The starting design was an antibody Fv modelled against a nucleotidyltransferase domain-containing protein from a Candidatus Woesearchaeota archaeon, and it straddled two helices and their neighbouring loops. Interface scoring of computed structures, rather than experiment, supplied all the effects described here.

Target sequence: MKSLPKLGQEEYIKSSQDKETKRWSIGLNRNNPQIMQLKKIDNLRLIYESNLADYLEEKFAETTIILFGSYSRGEDIINSDIDIAIIGRKDKLIDLSSYENILERKININCYDSLKNINKHLKENLFNGILLAGGFEI

Starting heavy and light chains: VH: EVQLVQSGAEVKKPGSSVKVSCKASGGSFSRVRINWVRQAPGQGLEWMGGILVLIGRTNYAQKFQGRVTITADESTSTAYMELSSLRSEDTAVYFCARTDLSFGELKEIWGQGTMVTVSS VL: QSVLTQPPSASGTPGLRVTISCSGSSSNVDIFGGNWYQHLPGTAPKLLIHSGDKRASGVPDRFSGSKSGTSASLAISGLQSEDEADYYCAALDSSLRVRVFGGGTKLTVL

In silico complex, binder last:
């Protein structure tokens, strides 16, 4: 057996009730750095087990595909998007609706002809992401 | 062929809890989402919450936050929904629905429903 | 707060076409992936359309969905008496990660 342990829902998130309104709120448990690393692993597992990674590789063959942003770092909150960068291709519309339904998140596809067309701040974000396909040419 | 079989009807007193089971036969139970939906008499469908079984992540409608707990047991292919602090307005038919993550087209299978009656 | 609005009832003539509308609530709601369900009382709901316009497996071609902006529509052509049922639209509010149902439309086949 080599599966990763599952975290309980309360280890990922804190829930609390506002005493004045009696409404619940949910936030990420940022006090445990290991929680974010394990969430990063769980997020990556979902990208593969939903077949989204394979779908992106099929639709964007021979490109560099990067999962980046908060979802790639396990820092995602309830309303965070899943951000994907495609390097080596112009914009192409693909149908993501089934994956967005299953993952319950908006999936943003950001296409760039090459890394040279990308400002330094965004490049740093991409380099801190997770490579799903292809590779970097610096 | 995947089927969902839910536990039988229940009659509960106000203030108690109910735990409804939803057992899947066939197919993968790890690459699925289980949603719970109820329908009170004379009312429409109401989403209560769901669980992404692969990683155990849940989300709940705000109305039920704090009263509902959704869990899944992969070893028995069974999902559970527990609703606490029951009130008469919780009288409803409770459905589970399974959505498969691994297909190119979304497939969704529903259980037969479980009647829960809350009365004194 | 997400709201999906449907007409409470609709009627159609056998063999003809009927359309049921579904409107998302006003601004600040990111609703996508609209589904349509057929529900006969005493049975489980049945998924007809997912992701706005995609027919679920095993659903006859006479059922179709469309979407435009925050609105969705279910169309039933070649209407049959067996189509008399309640119809619900549903969607994901991605900003809250919750699912919402419309109030339902009772379809009568005359």
């Amino acid at each position: 057996m080599k599966s990763l342990p599952k975290l309980g829902q309360e280890e990922y998130i804190k829930s609390s009730q506002d005493k004045e309104t009696k409404r619940w709120s949910i936030g990420l448990n940022r006090n445990n750095p290991q929680i974010m690393q394990l969430k990063k692993i769980d997020n990556l597992r979902l990208i593969y087990e939903s077949n989204l990674a394979d779908y992106l590789e099929e639709k964007f063959a021979e490109t560099t595909i990067i999962l980046f942003g908060s979802y790639s770092r396990g820092e995602d909150i309830i309303n965070s998007d899943i951000d994907i960068a495609i390097i080596g291709r112009k914009d192409k519309l693909i149908d993501l609706s089934s994956y967005e339904n299953i993952l319950e998140r908006k999936i943003n596809i950001n296409c760039y002809d090459s890394l040279k067309n990308i400002n330094k701040h965004l490049k740093e974000n991409l380099f801190n992401g997770i490579l799903l396909a292809g590779g970097f040419e610096i | 062929e995947v089927q969902l079989v839910q536990s039988g009807a229940e009659v509960k007193k106000p203030g108690s809890s109910v735990k409804v089971s939803c057992k899947a036969s066939g197919g993968s139970f790890s690459r699925v989402r289980i949603n719970w939906v109820r329908q009170a008499p004379g009312q429409g469908l109401e989403w209560m919450g769901g669980i992404l079984v692969l990683i155990g992540r849940t989300n709940y409608a705000q109305k039920f936050q704090g009263r509902v707990t959704i869990t899944a047991d992969e070893s028995t292919s069974t999902a559970y929904m527990e609703l606490s602090s029951l009130r008469s307005e919780d009288t409803a038919v409770y459905f589970c629905a399974r959505t498969d993550l691994s297909f190119g087209e979304l497939k969704e299978i529903w259980g037969q429903g479980t009647m829960v009656t809350v009365s004194s | 707060q997400s709201v999906l609005t449907q007409p409470p009832s609709a009627s159609g003539t056998p063999g003809l076409r009927v359309t049921i509308s579904c409107s998302g609530s006003s601004s600040n709601v990111d609703i996508f992936g609209g589904n349509w369900y057929q529900h006969l009382p005493g049975t489980a709901p049945k998924l007809l359309i997912h992701s706005g316009d995609k027919r679920a497996s095993g659903v006859p071609d006479r059922f179709s969905g469309s979407k435009s902006g925050t609105s969705a529509s279910l169309a039933i052509s070649g209407l049959q008496s067996e189509d008399e049922a309640d119809y619900y639209c549903a969607a994901l509010d991605s900003s809250l990660r919750v699912r919402v149902f419309g109030g339902g439309t009772k379809l009568t086949v005359l």

Residues are numbered sequentially along each chain, not by an antibody convention. Heavy CDR-H2 covered the target helix bearing Asp42, Arg45, Leu46 and Glu49, while CDR-H3 and the light chain met the target stretch from Asp95 to Arg105. Each variant was built on the baseline, the best design up to that point, and compared with it.

The first variant combined heavy Thr58Lys and Asp100Ser. The threonine had grazed target Gln9, and the aspartate had no steady partner. This variant scored below the baseline. The lysine still only brushed Gln9 and the serine skimmed target Ile102, so the contacts did not explain the decline.

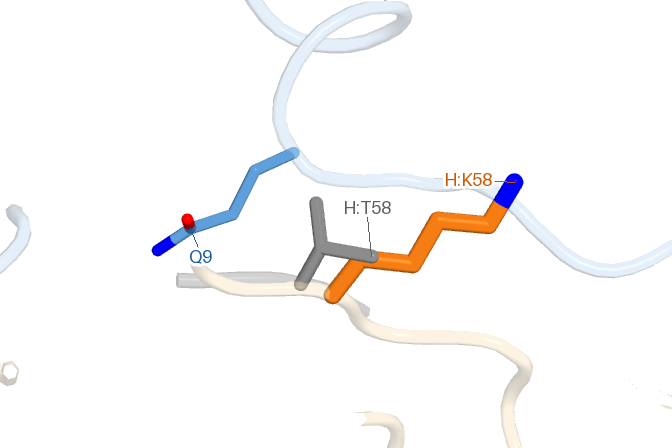
Heavy Thr58Lys near target Gln9, with the old side chain in gray, the new one in orange and target residues in blue. Throughout, dashed lines are the polar contacts of just the one model drawn; the text counts only contacts that most of the models share.

Heavy Arg31Leu and light Ser51Asn altered an arginine that formed a salt bridge with target Glu49 and a serine resting on target Ser97. The modelled interface was essentially unchanged, and the baseline stayed. The leucine lay against target Ser50, the asparagine hydrogen-bonded to target Asn101, and CDR-H3 gained contacts with target Ser98 and Tyr99. These gains may have offset the lost bridge.

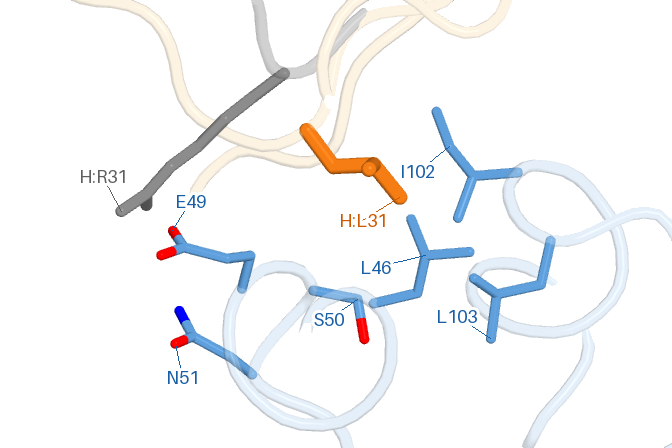
Heavy Arg31Leu among target Leu46, Glu49, Ser50 and Asn51.

Three aromatic residues entered together as heavy Leu52Tyr, Ile55Trp and Gly104Tyr. The leucine had touched target Leu46, the isoleucine Asp42 and Leu46, and the glycine, faintly, Ser98. The modelled interface deteriorated. Heavy Tyr52 and Trp55 both hydrogen-bonded to target Asp42, and the tryptophan reached Leu28, Leu38 and Lys39, but heavy Tyr104 found no partner. The pose shifted, probably to accommodate the bulk, and heavy Arg31 and Leu54 lost target Glu49.

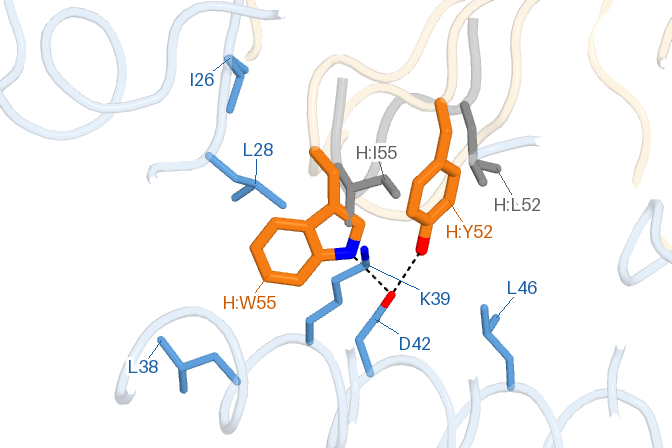
Heavy Ile55Trp and Leu52Tyr near target Leu28, Leu38, Lys39, Asp42 and Leu46, with the old binder laid onto the new pose.

Heavy Leu54Tyr and Gly56Lys were joined by light Leu96Ala. Leu54 had lain across target Arg45 and Glu49, its backbone bonded to Lys6, whereas the other two merely skirted target Gln9 and Ile78, respectively. The variant scored far below the baseline, and no reliable binding orientation emerged. Two larger side chains may have crowded CDR-H2 against the helix.

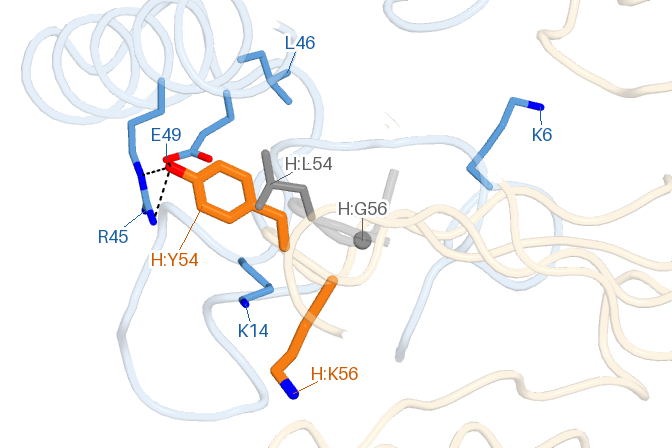
Heavy Leu54Tyr and Gly56Lys near target Lys6, Arg45, Leu46 and Glu49.

In CDR-H3, heavy Thr99Ser, Leu101Asp and Ser102Arg replaced three residues of which only the leucine had a steady contact, with target Ile102. The modelled interface deteriorated sharply, leaving the antibody's placement uncertain. A carboxylate pressed against isoleucine would shed water without gaining a polar partner, a plausible cause, although it was not tested alone.

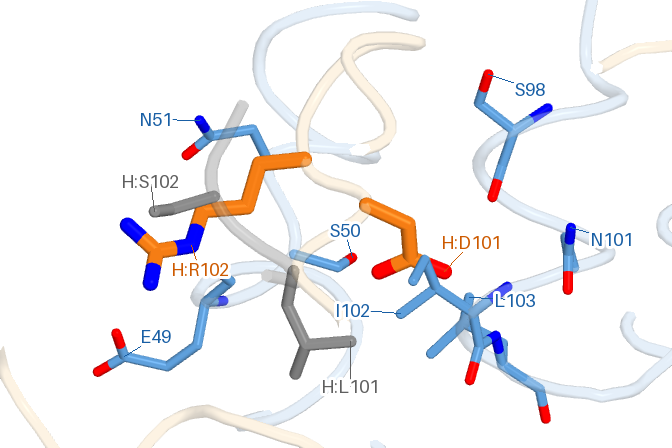
Heavy Leu101Asp and Ser102Arg near target Ser98, Asn101 and Ile102, with the variant laid onto the earlier pose.

Another variant carried heavy Leu52Phe, Leu54Asp and Arg57Ser with light Arg97Glu. The leucines had covered the helix at target Arg45, Leu46 and Glu49. Both arginines had sat near the like charge of target Arg105, and the light one also touched Ile78. It scored far below the baseline and could not be placed with confidence. Any relief of repulsion may have been outweighed by new acids near target Glu49 and Glu104.

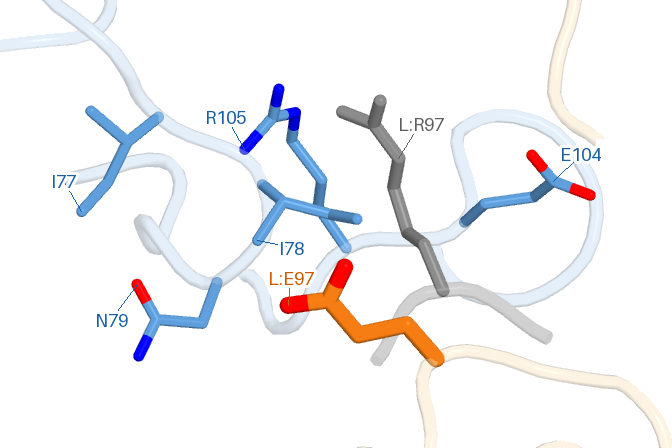
Light Arg97Glu near target Ile78, Glu104 and Arg105, with the variant laid onto the earlier pose.

Heavy Leu54Trp and Thr99Trp came with light Phe32His. The leucine had rested on target Arg45 and Glu49, the threonine had been unengaged, and the phenylalanine had met target Glu100 and Arg105. The result was a score far below the baseline, with no dependable complex. Either tryptophan may have been too large, and the histidine could also have contributed.

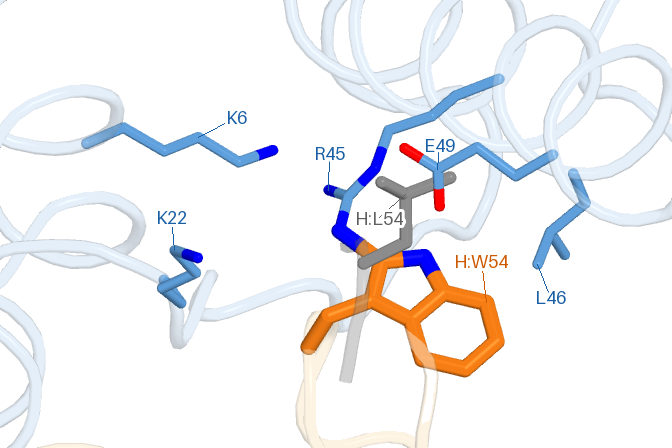
Heavy Leu54Trp near target Lys6, Arg45, Leu46 and Glu49.

Heavy Arg33Lys, Ile55Val and Asp100Glu were all conservative. The arginine had paired with target Glu104, the isoleucine had touched Asp42 and Leu46, and the aspartate had lacked a steady contact. The modelled interface improved, and all three were carried forward. Lysine kept the salt bridge, valine kept both contacts, and glutamate just reached target Ile102. Heavy Leu101 now also met target Ser98 and Tyr99, and the heavy Gly104 backbone bonded to Ser98. Closer seating of CDR-H3 may have helped, though the same contacts had appeared earlier without a net gain.

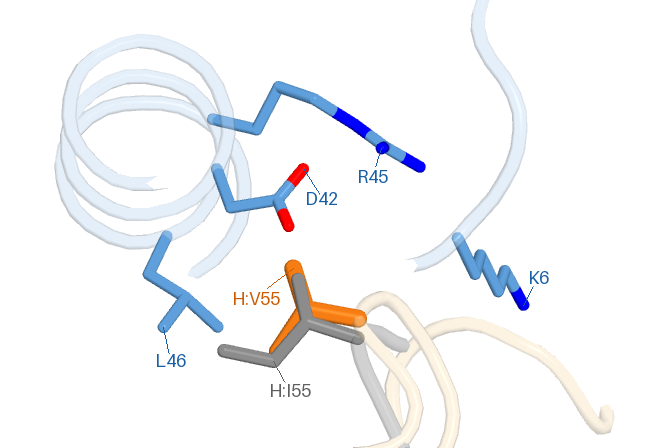
Heavy Ile55Val beside target Asp42, Arg45 and Leu46.

Heavy Thr58Ser and Leu106Trp were combined with light Gly33Leu and Leu92Ile. Thr58 had brushed target Gln9, Leu106 had leaned on target Asn101, the Gly33 backbone had bonded to that same asparagine, and Leu92 had touched target Glu104. This combination scored below the baseline. The tryptophan added target Ile102 and the isoleucine retained Glu104, but heavy Ser58 and light Leu33 made no steady contact. Heavy Leu54 also lost its bond to target Lys6. Extra bulk around Asn101 probably disturbed the fit.

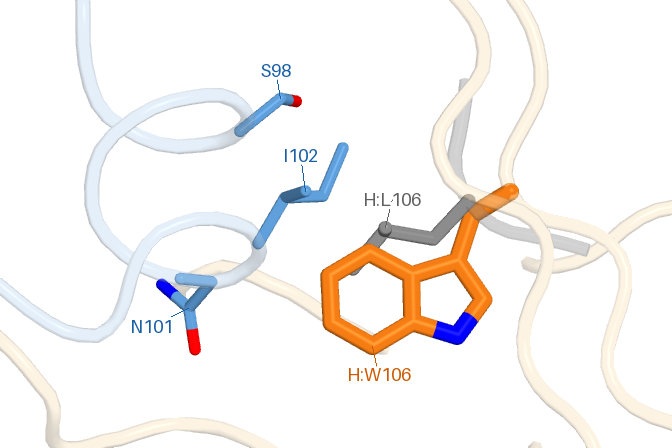
Heavy Leu106Trp beside target Ser98, Asn101 and Ile102.

Light Asp30Gly and Lys54Asp changed an unengaged aspartate and a lysine that formed a salt bridge with target Asp95 and a hydrogen bond with Ser97. The modelled interface deteriorated greatly. The glycine touched nothing steadily, and the new aspartate kept the Ser97 bond but faced Asp95 with a like charge. Turning attraction into repulsion was the likeliest cause.

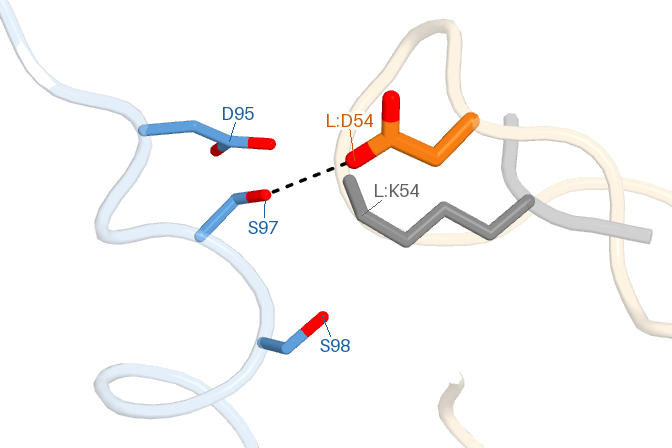
Light Lys54Asp near target Asp95, Ser97 and Ser98.

Heavy Leu54Glu and light Leu92His replaced two leucines, the first spanning target Arg45, Leu46 and Glu49, the second lying on target Glu104. The variant scored far below the baseline, and its docking became unreliable. As with the earlier aspartate, an acid at heavy position 54 may have been repelled by Glu49 despite the nearby Arg45.

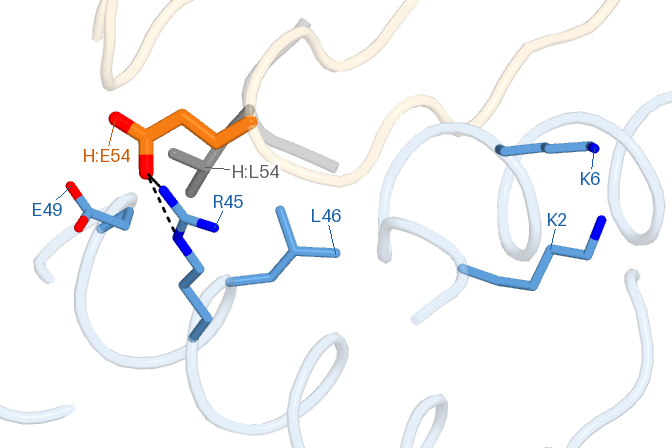
Heavy Leu54Glu among target Lys6, Arg45, Leu46 and Glu49.

Heavy Arg31Asn and Leu54Thr were paired with light Gly33Asn and Leu92Ile. The heavy residues had both met target Glu49, by salt bridge and by packing, while the light residues had contacted target Asn101 and Glu104, respectively. This set scored above the baseline and replaced it. Heavy Asn31 stayed against Glu49 without the bridge, and Thr54 hydrogen-bonded to Glu49 and, through its backbone, to target Arg45. Light Asn33 kept the Asn101 bond and added one to the target Ser97 backbone, while Ile92 touched both Asn101 and Glu104. Small, neutral hydrogen-bonding groups seemed to suit these polar surfaces, though no single mutation could be credited.

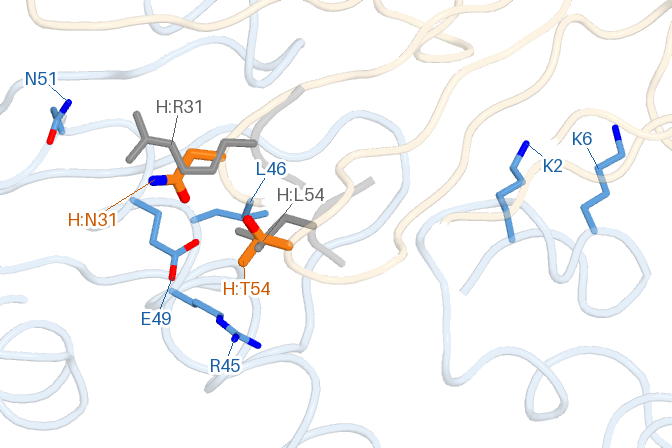
Heavy Leu54Thr and Arg31Asn near target Arg45, Leu46, Glu49 and Asn51.

Heavy Asn59Thr, light Asn33Ser and light Leu96Ile came next. The heavy asparagine had bonded to target Glu104, the light asparagine to Ser97 and Asn101, and the leucine had grazed Ile78. A steep deterioration of the modelled interface followed. The threonine lost steady contact, the serine only rested on Asn101, and the isoleucine remained peripheral. The shorter polar side chains probably could not sustain the hydrogen-bond network.

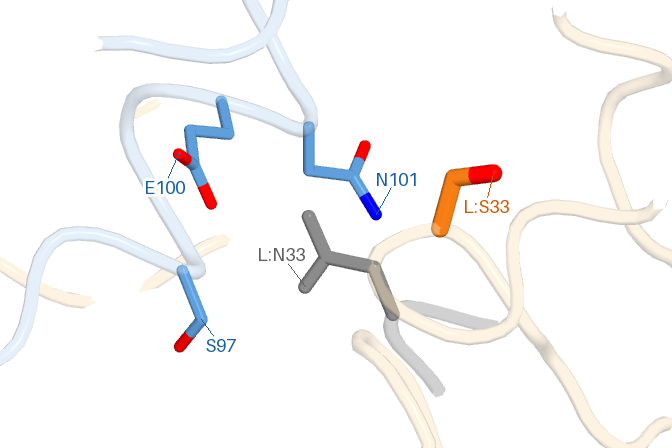
Light Asn33Ser beside target Ser97, Glu100 and Asn101.

Heavy Leu52Phe returned, this time with light Ser94Arg. The leucine had touched only target Leu46, and the serine had skimmed Ile78 and Asn79. The modelled interface improved, making this the new baseline. The phenyl ring reached from Leu46 to target Ile102, Leu103 and Glu104, and the arginine lay along target Lys106. The ring probably helped by joining the hydrophobic faces of both helices. Its earlier poor showing may have reflected the accompanying mutations, as may that of tyrosine, whose hydroxyl had instead engaged target Asp42.

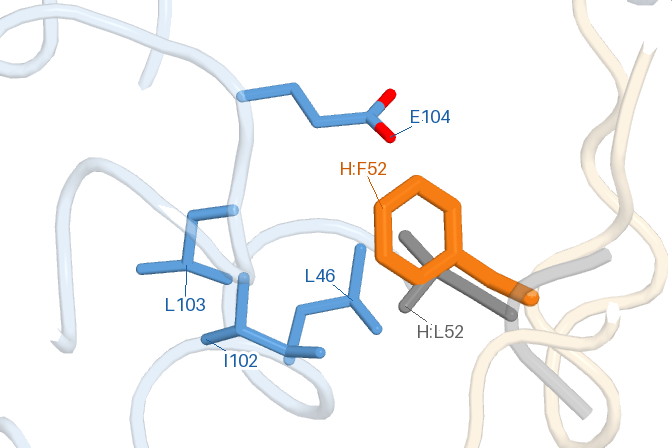
Heavy Leu52Phe among target Leu46, Ile102, Leu103 and Glu104.

Heavy Phe52Leu and Val55Ile restored two starting residues, alongside light Ser51Asn. The phenylalanine had spanned both helices, the valine had covered target Asp42, Arg45 and Leu46, and the serine had touched target Ser97 and bonded to Asn101. The variant scored far below the baseline. The isoleucine kept the valine's contacts, but the leucine reached only Leu46, and the asparagine exchanged the Asn101 bond for one to the Ser97 backbone. The pose shifted, and light Asn33 lost contacts with Ser97. The result was consistent with an anchoring role for the ring, without isolating it.

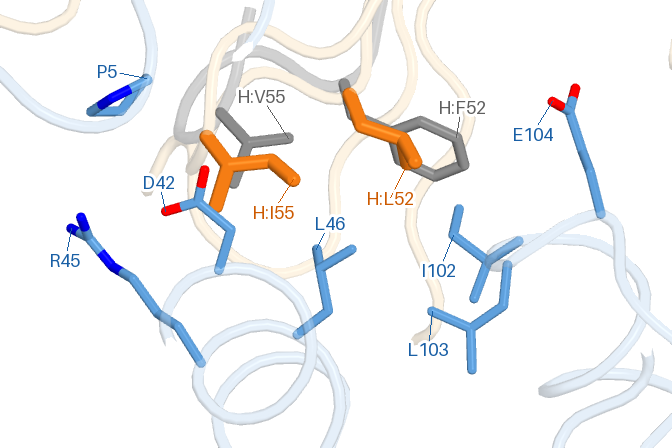
Heavy Val55Ile and Phe52Leu near target Asp42, Arg45, Leu46, Ile102 and Leu103.

The best design therefore carried heavy Arg31Asn, Arg33Lys, Leu52Phe, Leu54Thr, Ile55Val and Asp100Glu, with light Gly33Asn, Leu92Ile and Ser94Arg. It scored far above the starting design, and its interface was predicted with confidence.

Final heavy and light chains: VH: EVQLVQSGAEVKKPGSSVKVSCKASGGSFSNVKINWVRQAPGQGLEWMGGIFVTVGRTNYAQKFQGRVTITADESTSTAYMELSSLRSEDTAVYFCARTELSFGELKEIWGQGTMVTVSS VL: QSVLTQPPSASGTPGLRVTISCSGSSSNVDIFNGNWYQHLPGTAPKLLIHSGDKRASGVPDRFSGSKSGTSASLAISGLQSEDEADYYCAAIDRSLRVRVFGGGTKLTVL

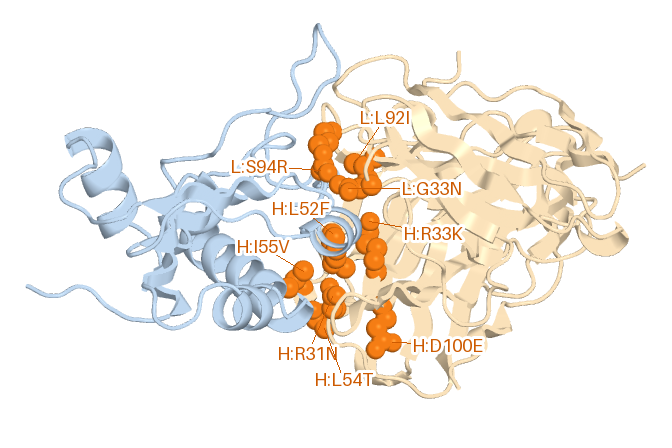
The whole final complex, with the target in pale blue, the binder in pale orange and side chains differing from the start as orange spheres.

Against this target, the predictions favored a hydrophobic centre: phenylalanine at heavy 52 spanning target Leu46, Ile102 and Leu103, with leucine at heavy 101 against Tyr99 and Ile102. Along the helix from target Asp42 to Glu49, they favored compact residues, threonine at heavy 54 and valine at heavy 55. The polar rim was best matched by asparagine at light 33 for target Ser97 and Asn101, lysine at light 54 for Asp95, and heavy Lys33, heavy Asn59 and light Arg99 around Glu104. Because mutations always came in groups, these preferences remained inferences. The changes to avoid, on this computed evidence, were large rings or acids at heavy 54, an acid at heavy 101 or light 54, added bulk around target Asn101, and shortening of the asparagines at heavy 59 and light 33.